# A minibinder against a Rhizobium DUF6894 domain-containing protein

The target was a DUF6894 domain-containing protein from an unclassified Rhizobium, and the sequence used may represent just one domain of it.

Target sequence: MPIYFLHIRHSDSVDEDLEGASFDTLDEATSNAAGALRELVAQNLRAARQIDIYGIEITDPTGAVVASVSVEDAVLRELYQKDR

The site lay mainly on two target helices, one bearing Val41, Ala42, Leu45 and Arg46, the other Val71, Val75, Leu76, Leu79 and Tyr80. It extended onto nearby loops and the strand residue Tyr54. The starting design was a four-helix minibinder of 67 residues.

Starting sequence: SNALLEAFESREEFIEFLADRFEGSEEFREIIEEAEEEGEEYGYESPEEAREAARQALIDLLRFILQ

Predicted structure:
Amino acid sequence: MPIYFLHIRHSDSVDEDLEGASFDTLDEATSNAAGALRELVAQNLRAARQIDIYGIEITDPTGAVVASVSVEDAVLRELYQKDR
Amino acid sequence: SNALLEAFESREEFIEFLADRFEGSEEFREIIEEAEEEGEEYGYESPEEAREAARQALIDLLRFILQ
Repeated sequence: MPIYFLHIRHSDSVDEDLEGASFDTLDEATSNAAGALRELVAQNLRAARQIDIYGIEITDPTGAVVASVSVEDAVLRELYQKDR
Repeated sequence: SNALLEAFESREEFIEFLADRFEGSEEFREIIEEAEEEGEEYGYESPEEAREAARQALIDLLRFILQ
């Protein structure tokens, strides 16, 4: 199974994922990244903490960026389009 | 920006719109339920306090994203 690295982008820095994780496909890695962003947001909202996370940048083992997920896309996309 | 932002007279009005929609979601309800269950851990004295604090944090997040 391919290995992907899910790096968290903050406003002025990046928390690098040095361990990585295996996913069958890039789409699965991207879905996992979106879920992780939603959980990070939920944790911060429960604690009323400020959030400075822009998103997750996904790289392969060579360091090439193969996808990215923004906090806006992961958390707010459904809010733009229709009612609950 | 997106098309919905263009329909509002200000960024603050758009942010309030998004905050209101998120507060109505099942996701936010679950967030508040967990904060209330662990209220002493977070220092909240009532469900309303937890909700108000989370809403303010949500507004701040939206400002960060849409700046």

All structures and outcomes described here were computed, not measured. Each variant was made from the running best, initially the starting design, and compared with it. Substitutions always refer to binder residues.

## Helices 1, 3 and 4 and the loops

The first variant combined Leu4→Ile, Leu61→Val and Gln67→Trp. Predicted binding to the target was greatly diminished, and the starting design was kept. Leu4 had rested against the target's Tyr80 and Leu61 against its Val41 and Ile51, while Gln67, at the binder's tip, had only grazed its Tyr54. The variant could not be placed reliably on the target, so its contacts were unknown. Valine may have been too short to fill the space at position 61, but no substitution could be blamed individually.

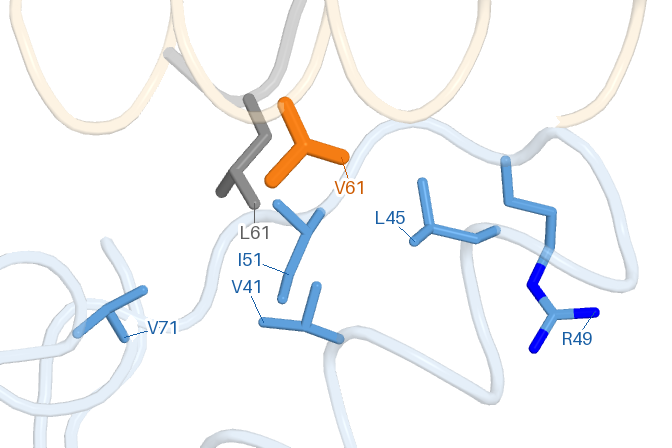
Leu61→Val near the target's Val41, Ile51 and Val71, with the old side chain in gray, the new one in orange and target residues in blue. These views use one predicted model apiece and draw its polar contacts as dashes; the text counts only contacts that most of the models share.

Introduced together, Ser25→Pro, Glu34→Lys and Ile65→Val gave a predicted affinity that was severely compromised, and they were dropped. The loop residue Ser25 had made no consistent contact, Glu34 had lain against the target's Arg46, and Ile65 had covered its Val71 and Glu72. Again no dependable binding arrangement emerged. A positive charge beside Arg46, a smaller side chain at position 65 and a stiffer loop were all plausible causes.

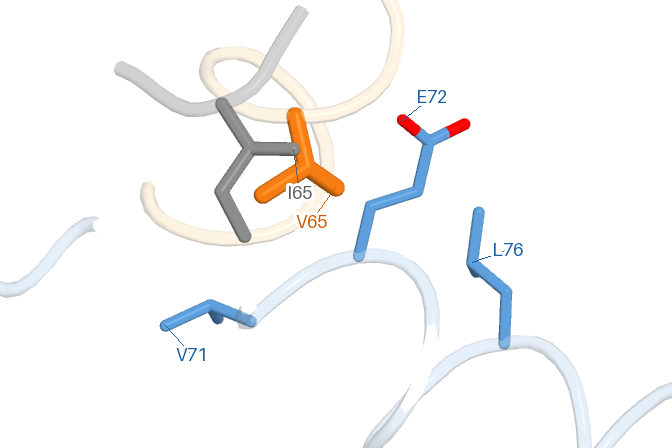
Ile65→Val beside the target's Val71, Glu72 and Leu76.

Carrying Glu34→Arg, Tyr44→Glu and Ala54→Gly, the binder was predicted to be far weaker than the running best, which stayed in place. Glu34 and Tyr44 had both engaged the target's Arg46, the tyrosine through a hydrogen bond to its backbone, and Ala54 had just reached its Leu45. The model left the new position on the target uncertain. Like the previous variant, this one set a positive charge near Arg46, but it also removed the tyrosine and put glycine, which tends to destabilize helices, into helix 4.

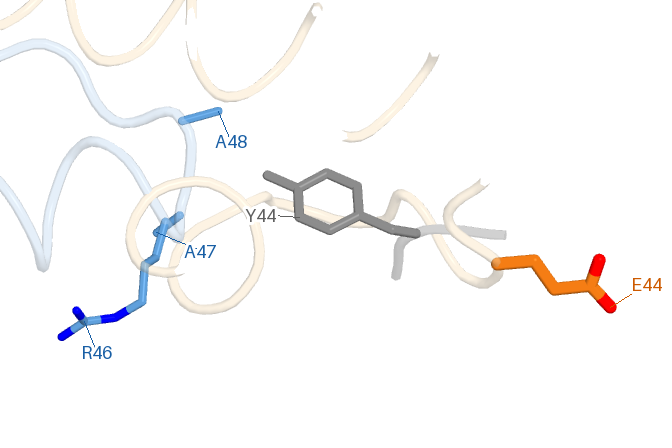
Tyr44→Glu near the target's Arg46, Ala47 and Ala48, with the variant laid onto the earlier design's pose.

## Around the target's Leu79

Modelled binding deteriorated after Arg21→Lys, so arginine was retained. From helix 2, Arg21 had formed a hydrogen bond to the backbone of the target's Leu79 and a salt bridge with its Asp83. Lysine kept the salt bridge and lay against Leu79, but the hydrogen bond disappeared, as did the contact between binder Phe22 and target Leu45. Positive charge alone was apparently insufficient, perhaps because arginine's broad guanidinium group can donate hydrogen bonds in directions that lysine cannot.

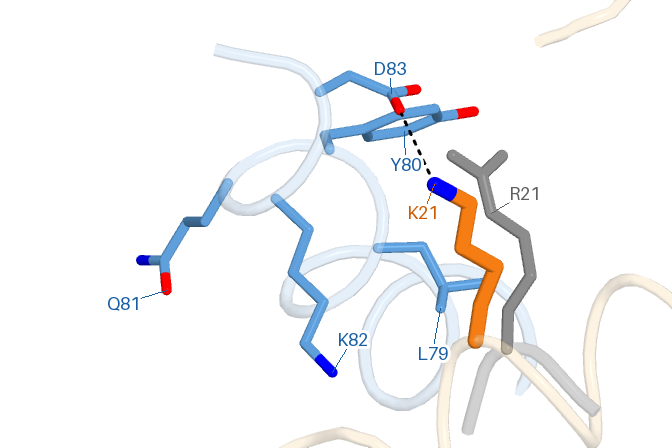
Arg21→Lys beside the target's Leu79, Lys82 and Asp83.

The predicted effect of Leu58→Phe on binding was favorable, and this variant became the running best. Leu58, in helix 4, had scarcely reached the target's Leu45. Phenylalanine packed against Leu45, Leu76 and Leu79, spanning both target helices, which suggested that the ring filled a hydrophobic space left partly empty by leucine. Elsewhere, binder Leu61 gained contact with target Val71, binder Ile65 reached target Leu76, and binder Glu27 formed a salt bridge with target Arg38.

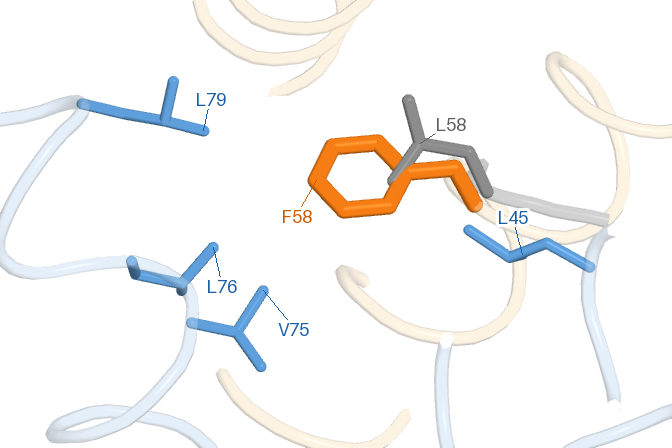
Leu58→Phe among the target's Leu45, Val75, Leu76 and Leu79.

Arg21→Tyr, Ile31→Trp and Ala54→Met were examined next. Computed binding was sharply diminished, and none was carried forward. Tyr21 still lay against the target's Leu79 and Lys82 but lacked arginine's hydrogen bond and salt bridge. In helix 3, Trp31 kept isoleucine's contacts with target Ala42 and Leu45 but lost Arg46, which Met54 now touched. Binder Phe58 also lost its hold on target Leu79, and the Glu27 salt bridge broke.

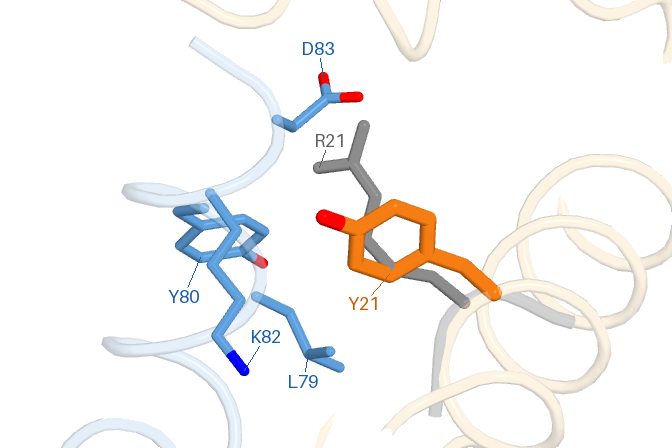
Arg21→Tyr, one substitution of this variant, near the target's Leu79, Tyr80, Lys82 and Asp83.

Introduced alone, Arg21→Tyr gave an expected affinity that was heavily compromised, and it was rejected. Tyrosine made a hydrogen bond to the backbone of the target's Lys82, but gave up the one to Leu79 and the salt bridge with Asp83. Binder Leu18, Leu61 and Leu62 lost their contacts with target Tyr80, Val71 and Leu76, respectively. The new hydrogen bond evidently did not make up for these losses. This substitution could have accounted for the preceding result by itself, leaving Trp31 and Met54 unjudged.

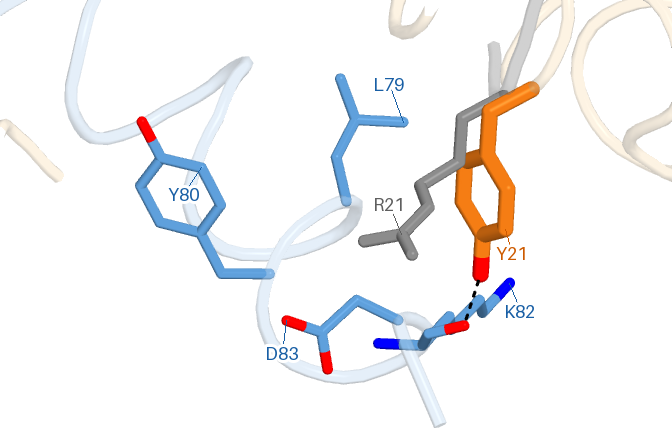
Arg21→Tyr as a single substitution, with the target's Leu79, Tyr80, Lys82 and Asp83.

## The target's helix from Arg38 to Ala47

With Gly39→Ala, Ala54→Ile and Leu61→Phe, the binder was predicted to be stronger than the running best and replaced it. Ile54 packed against the target's Leu45 and Arg46, where alanine had barely reached Leu45. Phe61 kept leucine's contacts with target Val41, Ile51 and Val71 and added Val75. Position 39 made no steady contact either way, although alanine may have stabilized helix 3.

Binder Tyr44 also gained a hydrogen bond to the backbone of target Ala48, while the Glu27–Arg38 salt bridge and the Ala35–Arg46 and Ile65–Val71 contacts (binder residue first) faded. Fuller hydrophobic packing was a reasonable explanation for the gain, but the credit belonged to the substitutions as a group.

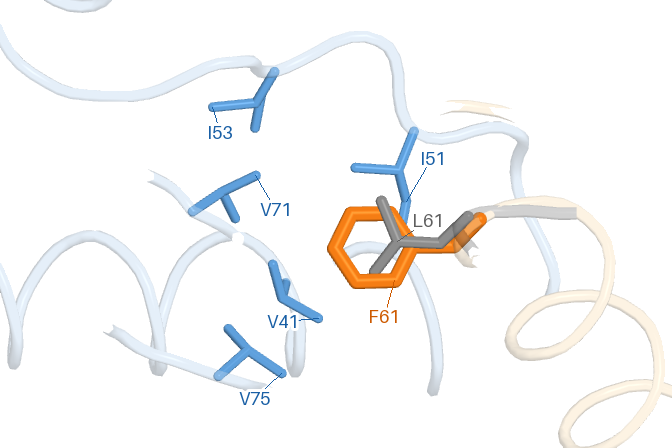
Leu61→Phe among the target's Val41, Ile51, Ile53, Val71 and Val75.

After Arg21→Val, Ile31→Leu and Tyr44→Phe, predicted binding deteriorated greatly, and the running best stood. Leu31 preserved isoleucine's packing against the target's Ala42, Leu45 and Arg46. Val21, however, hardly reached target Leu79 and Lys82 and could not donate arginine's hydrogen bond. Phe44 lay against target Ala48 but, lacking a hydroxyl, lost the hydrogen bonds to the backbone of Arg46 and Ala48. Losing polar anchors at both ends of the site probably outweighed new contacts from binder Phe17 and Glu27 to target Asp83 and Lys82.

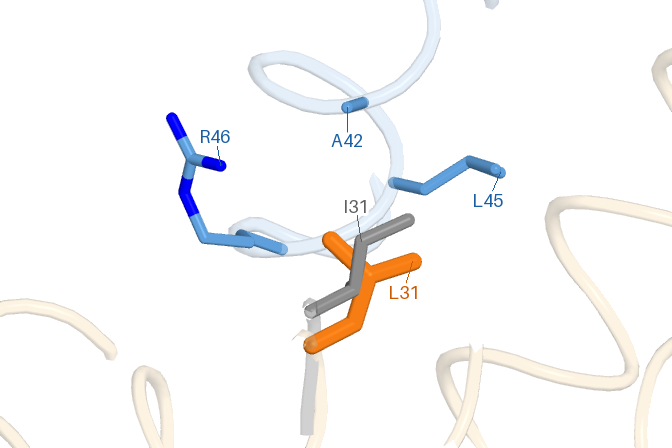
Ile31→Leu against the target's Ala42, Leu45 and Arg46.

The computed effect of Glu27→Gln was neutral, and the substitution was not adopted. Both side chains, in helix 3, only brushed the target's Arg38. The earlier salt bridge was already absent from the running best, so removing the charge presumably cost little.

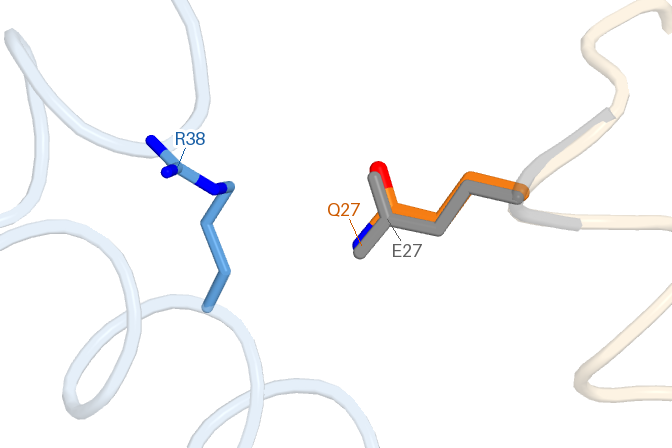
Glu27→Gln near the target's Arg38.

Ala35→Lys, farther along helix 3, was then examined. Predicted binding was strongly diminished, and alanine stayed. Neither side chain made more than glancing contact with the target's Arg46, but the surroundings changed. Binder Tyr42 lost its packing against target Arg46 and Ala47, and binder Tyr44 lost its hydrogen bond to the Arg46 backbone, although binder residues 17, 18 and 58 gained contacts on the other target helix. A long, positive side chain may have repelled Arg46 or crowded the tyrosines, shifting the binder.

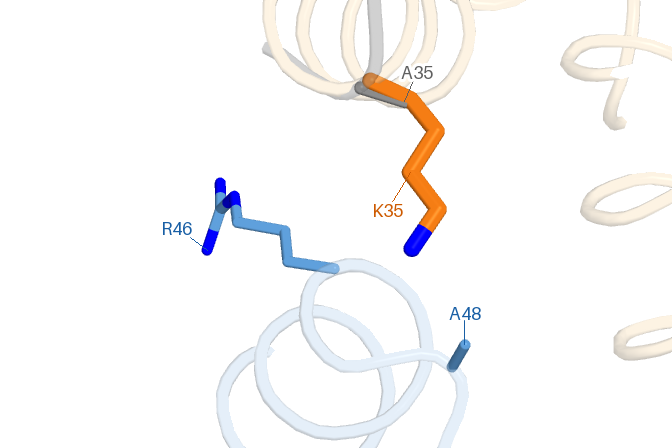
Ala35→Lys near the target's Arg46 and Ala48, with the old binder laid onto the new pose.

## The target's helix from Val71 to Gln81

Leu62→Phe, in helix 4, gave a modelled affinity that was badly compromised, and it was discarded. The ring kept leucine's contact with the target's Leu76 and added Val75. However, binder Phe14, Phe58 and Phe64 lost contact with target Tyr80, Leu79 and Ile53, respectively. Leucine seemed to fill this space already, so the extra bulk may have pried neighboring side chains away from the target.

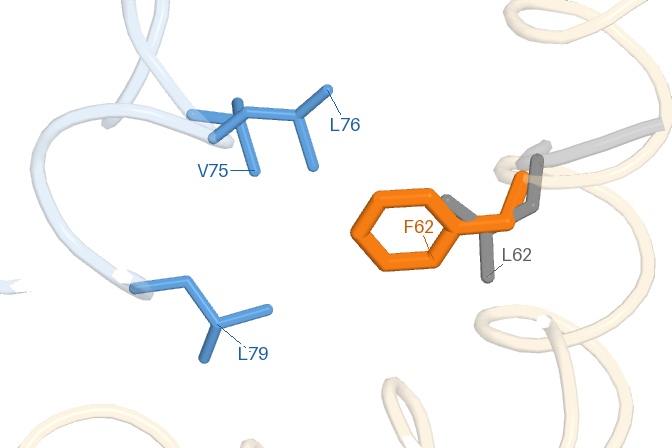
Leu62→Phe beside the target's Val75, Leu76 and Leu79.

Carrying Phe14→Leu, Arg21→Gln and Tyr44→Phe, the binder was probably weaker than the running best according to the prediction, and was set aside. Leu14, in helix 2, no longer reached the target's Tyr80, and binder Leu18 lost that contact too. Gln21 only skimmed target Leu79, without arginine's hydrogen bond, and Phe44 again traded its backbone hydrogen bonds for packing against target Ala48. The contacts did not explain why this decline was milder than that of the earlier Phe44 variant.

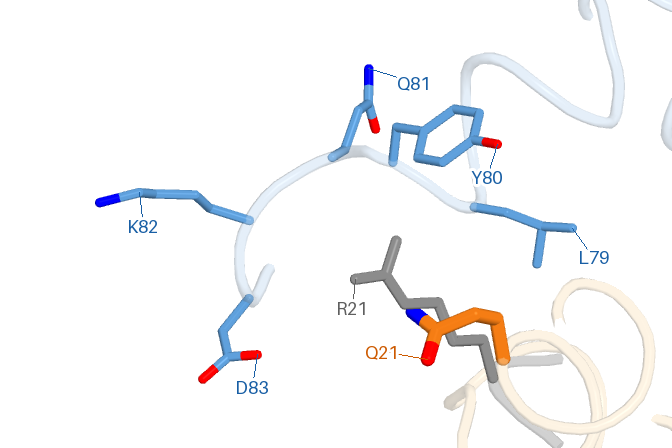
Arg21→Gln near the target's Leu79, Lys82 and Asp83.

Expected binding deteriorated steeply after Ile31→Met, Tyr44→His and Leu62→Met, leaving the running best unchanged. The methionines kept their predecessors' partners on the target: Ala42, Leu45 and Arg46 for position 31, and Leu76 for position 62. His44 retained the hydrogen bond to the Arg46 backbone but not to Ala48. Binder Leu18 lost target Tyr80, and target Lys82 exchanged its contact with Arg21 for a salt bridge with Glu27. These modest changes did not readily account for so large a drop, though methionine's flexibility may have contributed.

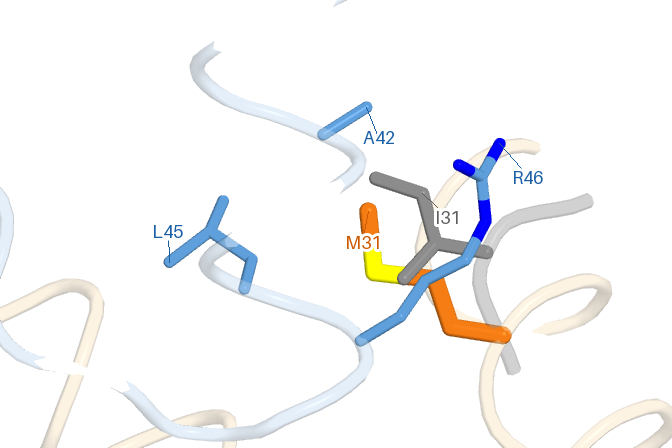
Ile31→Met against the target's Ala42, Leu45 and Arg46.

## The target's Tyr54 and Leu45

The effect of Phe64→Met on predicted binding was neutral, and phenylalanine was kept. Near the end of helix 4, the ring had covered the target's Ser11, Asp52, Ile53 and Tyr54, whereas methionine touched only Tyr54. The broader coverage at this partly polar edge apparently added little.

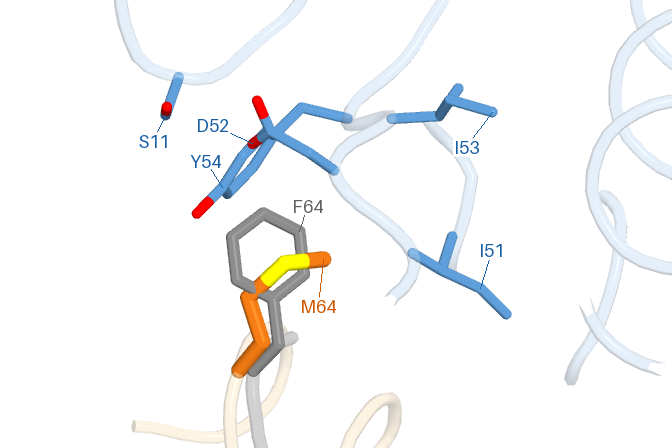
Phe64→Met near the target's Ser11, Asp52, Ile53 and Tyr54.

Phe22→Ile was examined in helix 2. Computed binding was diminished, and the substitution was not retained. Phe22 had bridged the target's Leu45 and Leu79, but isoleucine reached only Leu79. Binder Phe14 and Phe58 also lost target Tyr80 and Leu79, respectively, while Tyr44 added packing against target Ala48. The shorter, branched side chain probably could not span the two helices or support its aromatic neighbors.

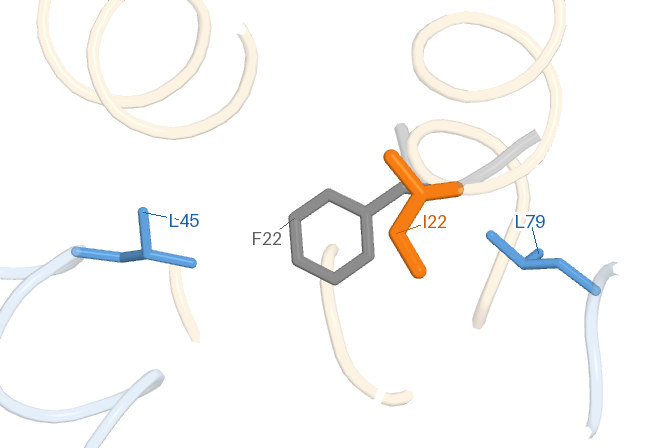
Phe22→Ile beside the target's Leu45 and Leu79.

## The whole interface

The overall best design carried Leu58→Phe together with Gly39→Ala, Ala54→Ile and Leu61→Phe. It was predicted to bind far better than the starting design, with a confidently modelled interface.

Final sequence: SNALLEAFESREEFIEFLADRFEGSEEFREIIEEAEEEAEEYGYESPEEAREAIRQAFIDFLRFILQ

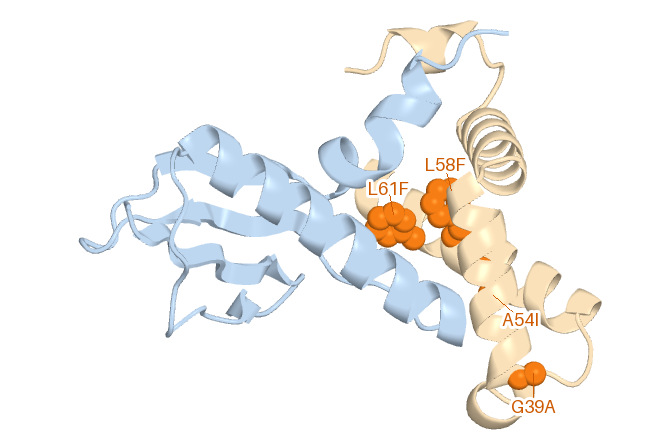
The final complex, with the target in pale blue, the binder in pale orange and the side chains that differ from the start as orange spheres.

The predictions favored a binder that filled the hydrophobic surface between the two target helices. Phenylalanines at binder positions 22 and 58 each linked the target's Leu45 to its Leu79, and smaller aliphatic residues did worse at both. Ile54 and Phe61 extended this packing, though they were tested only together and with Ala39. Position 62 favored leucine over phenylalanine.

Around this core, the predictions favored arginine at binder position 21, hydrogen-bonded to the backbone of target Leu79, and tyrosine at position 44, bonded to the backbone of target Arg46 and Ala48. The evidence for the tyrosine came only from combined substitutions. Binder positions 27 and 64 tolerated glutamine and methionine, respectively. The modelled results argued against replacing Arg21, adding aromatic bulk at position 62, or placing positive charge near the target's Arg46, most directly at position 35.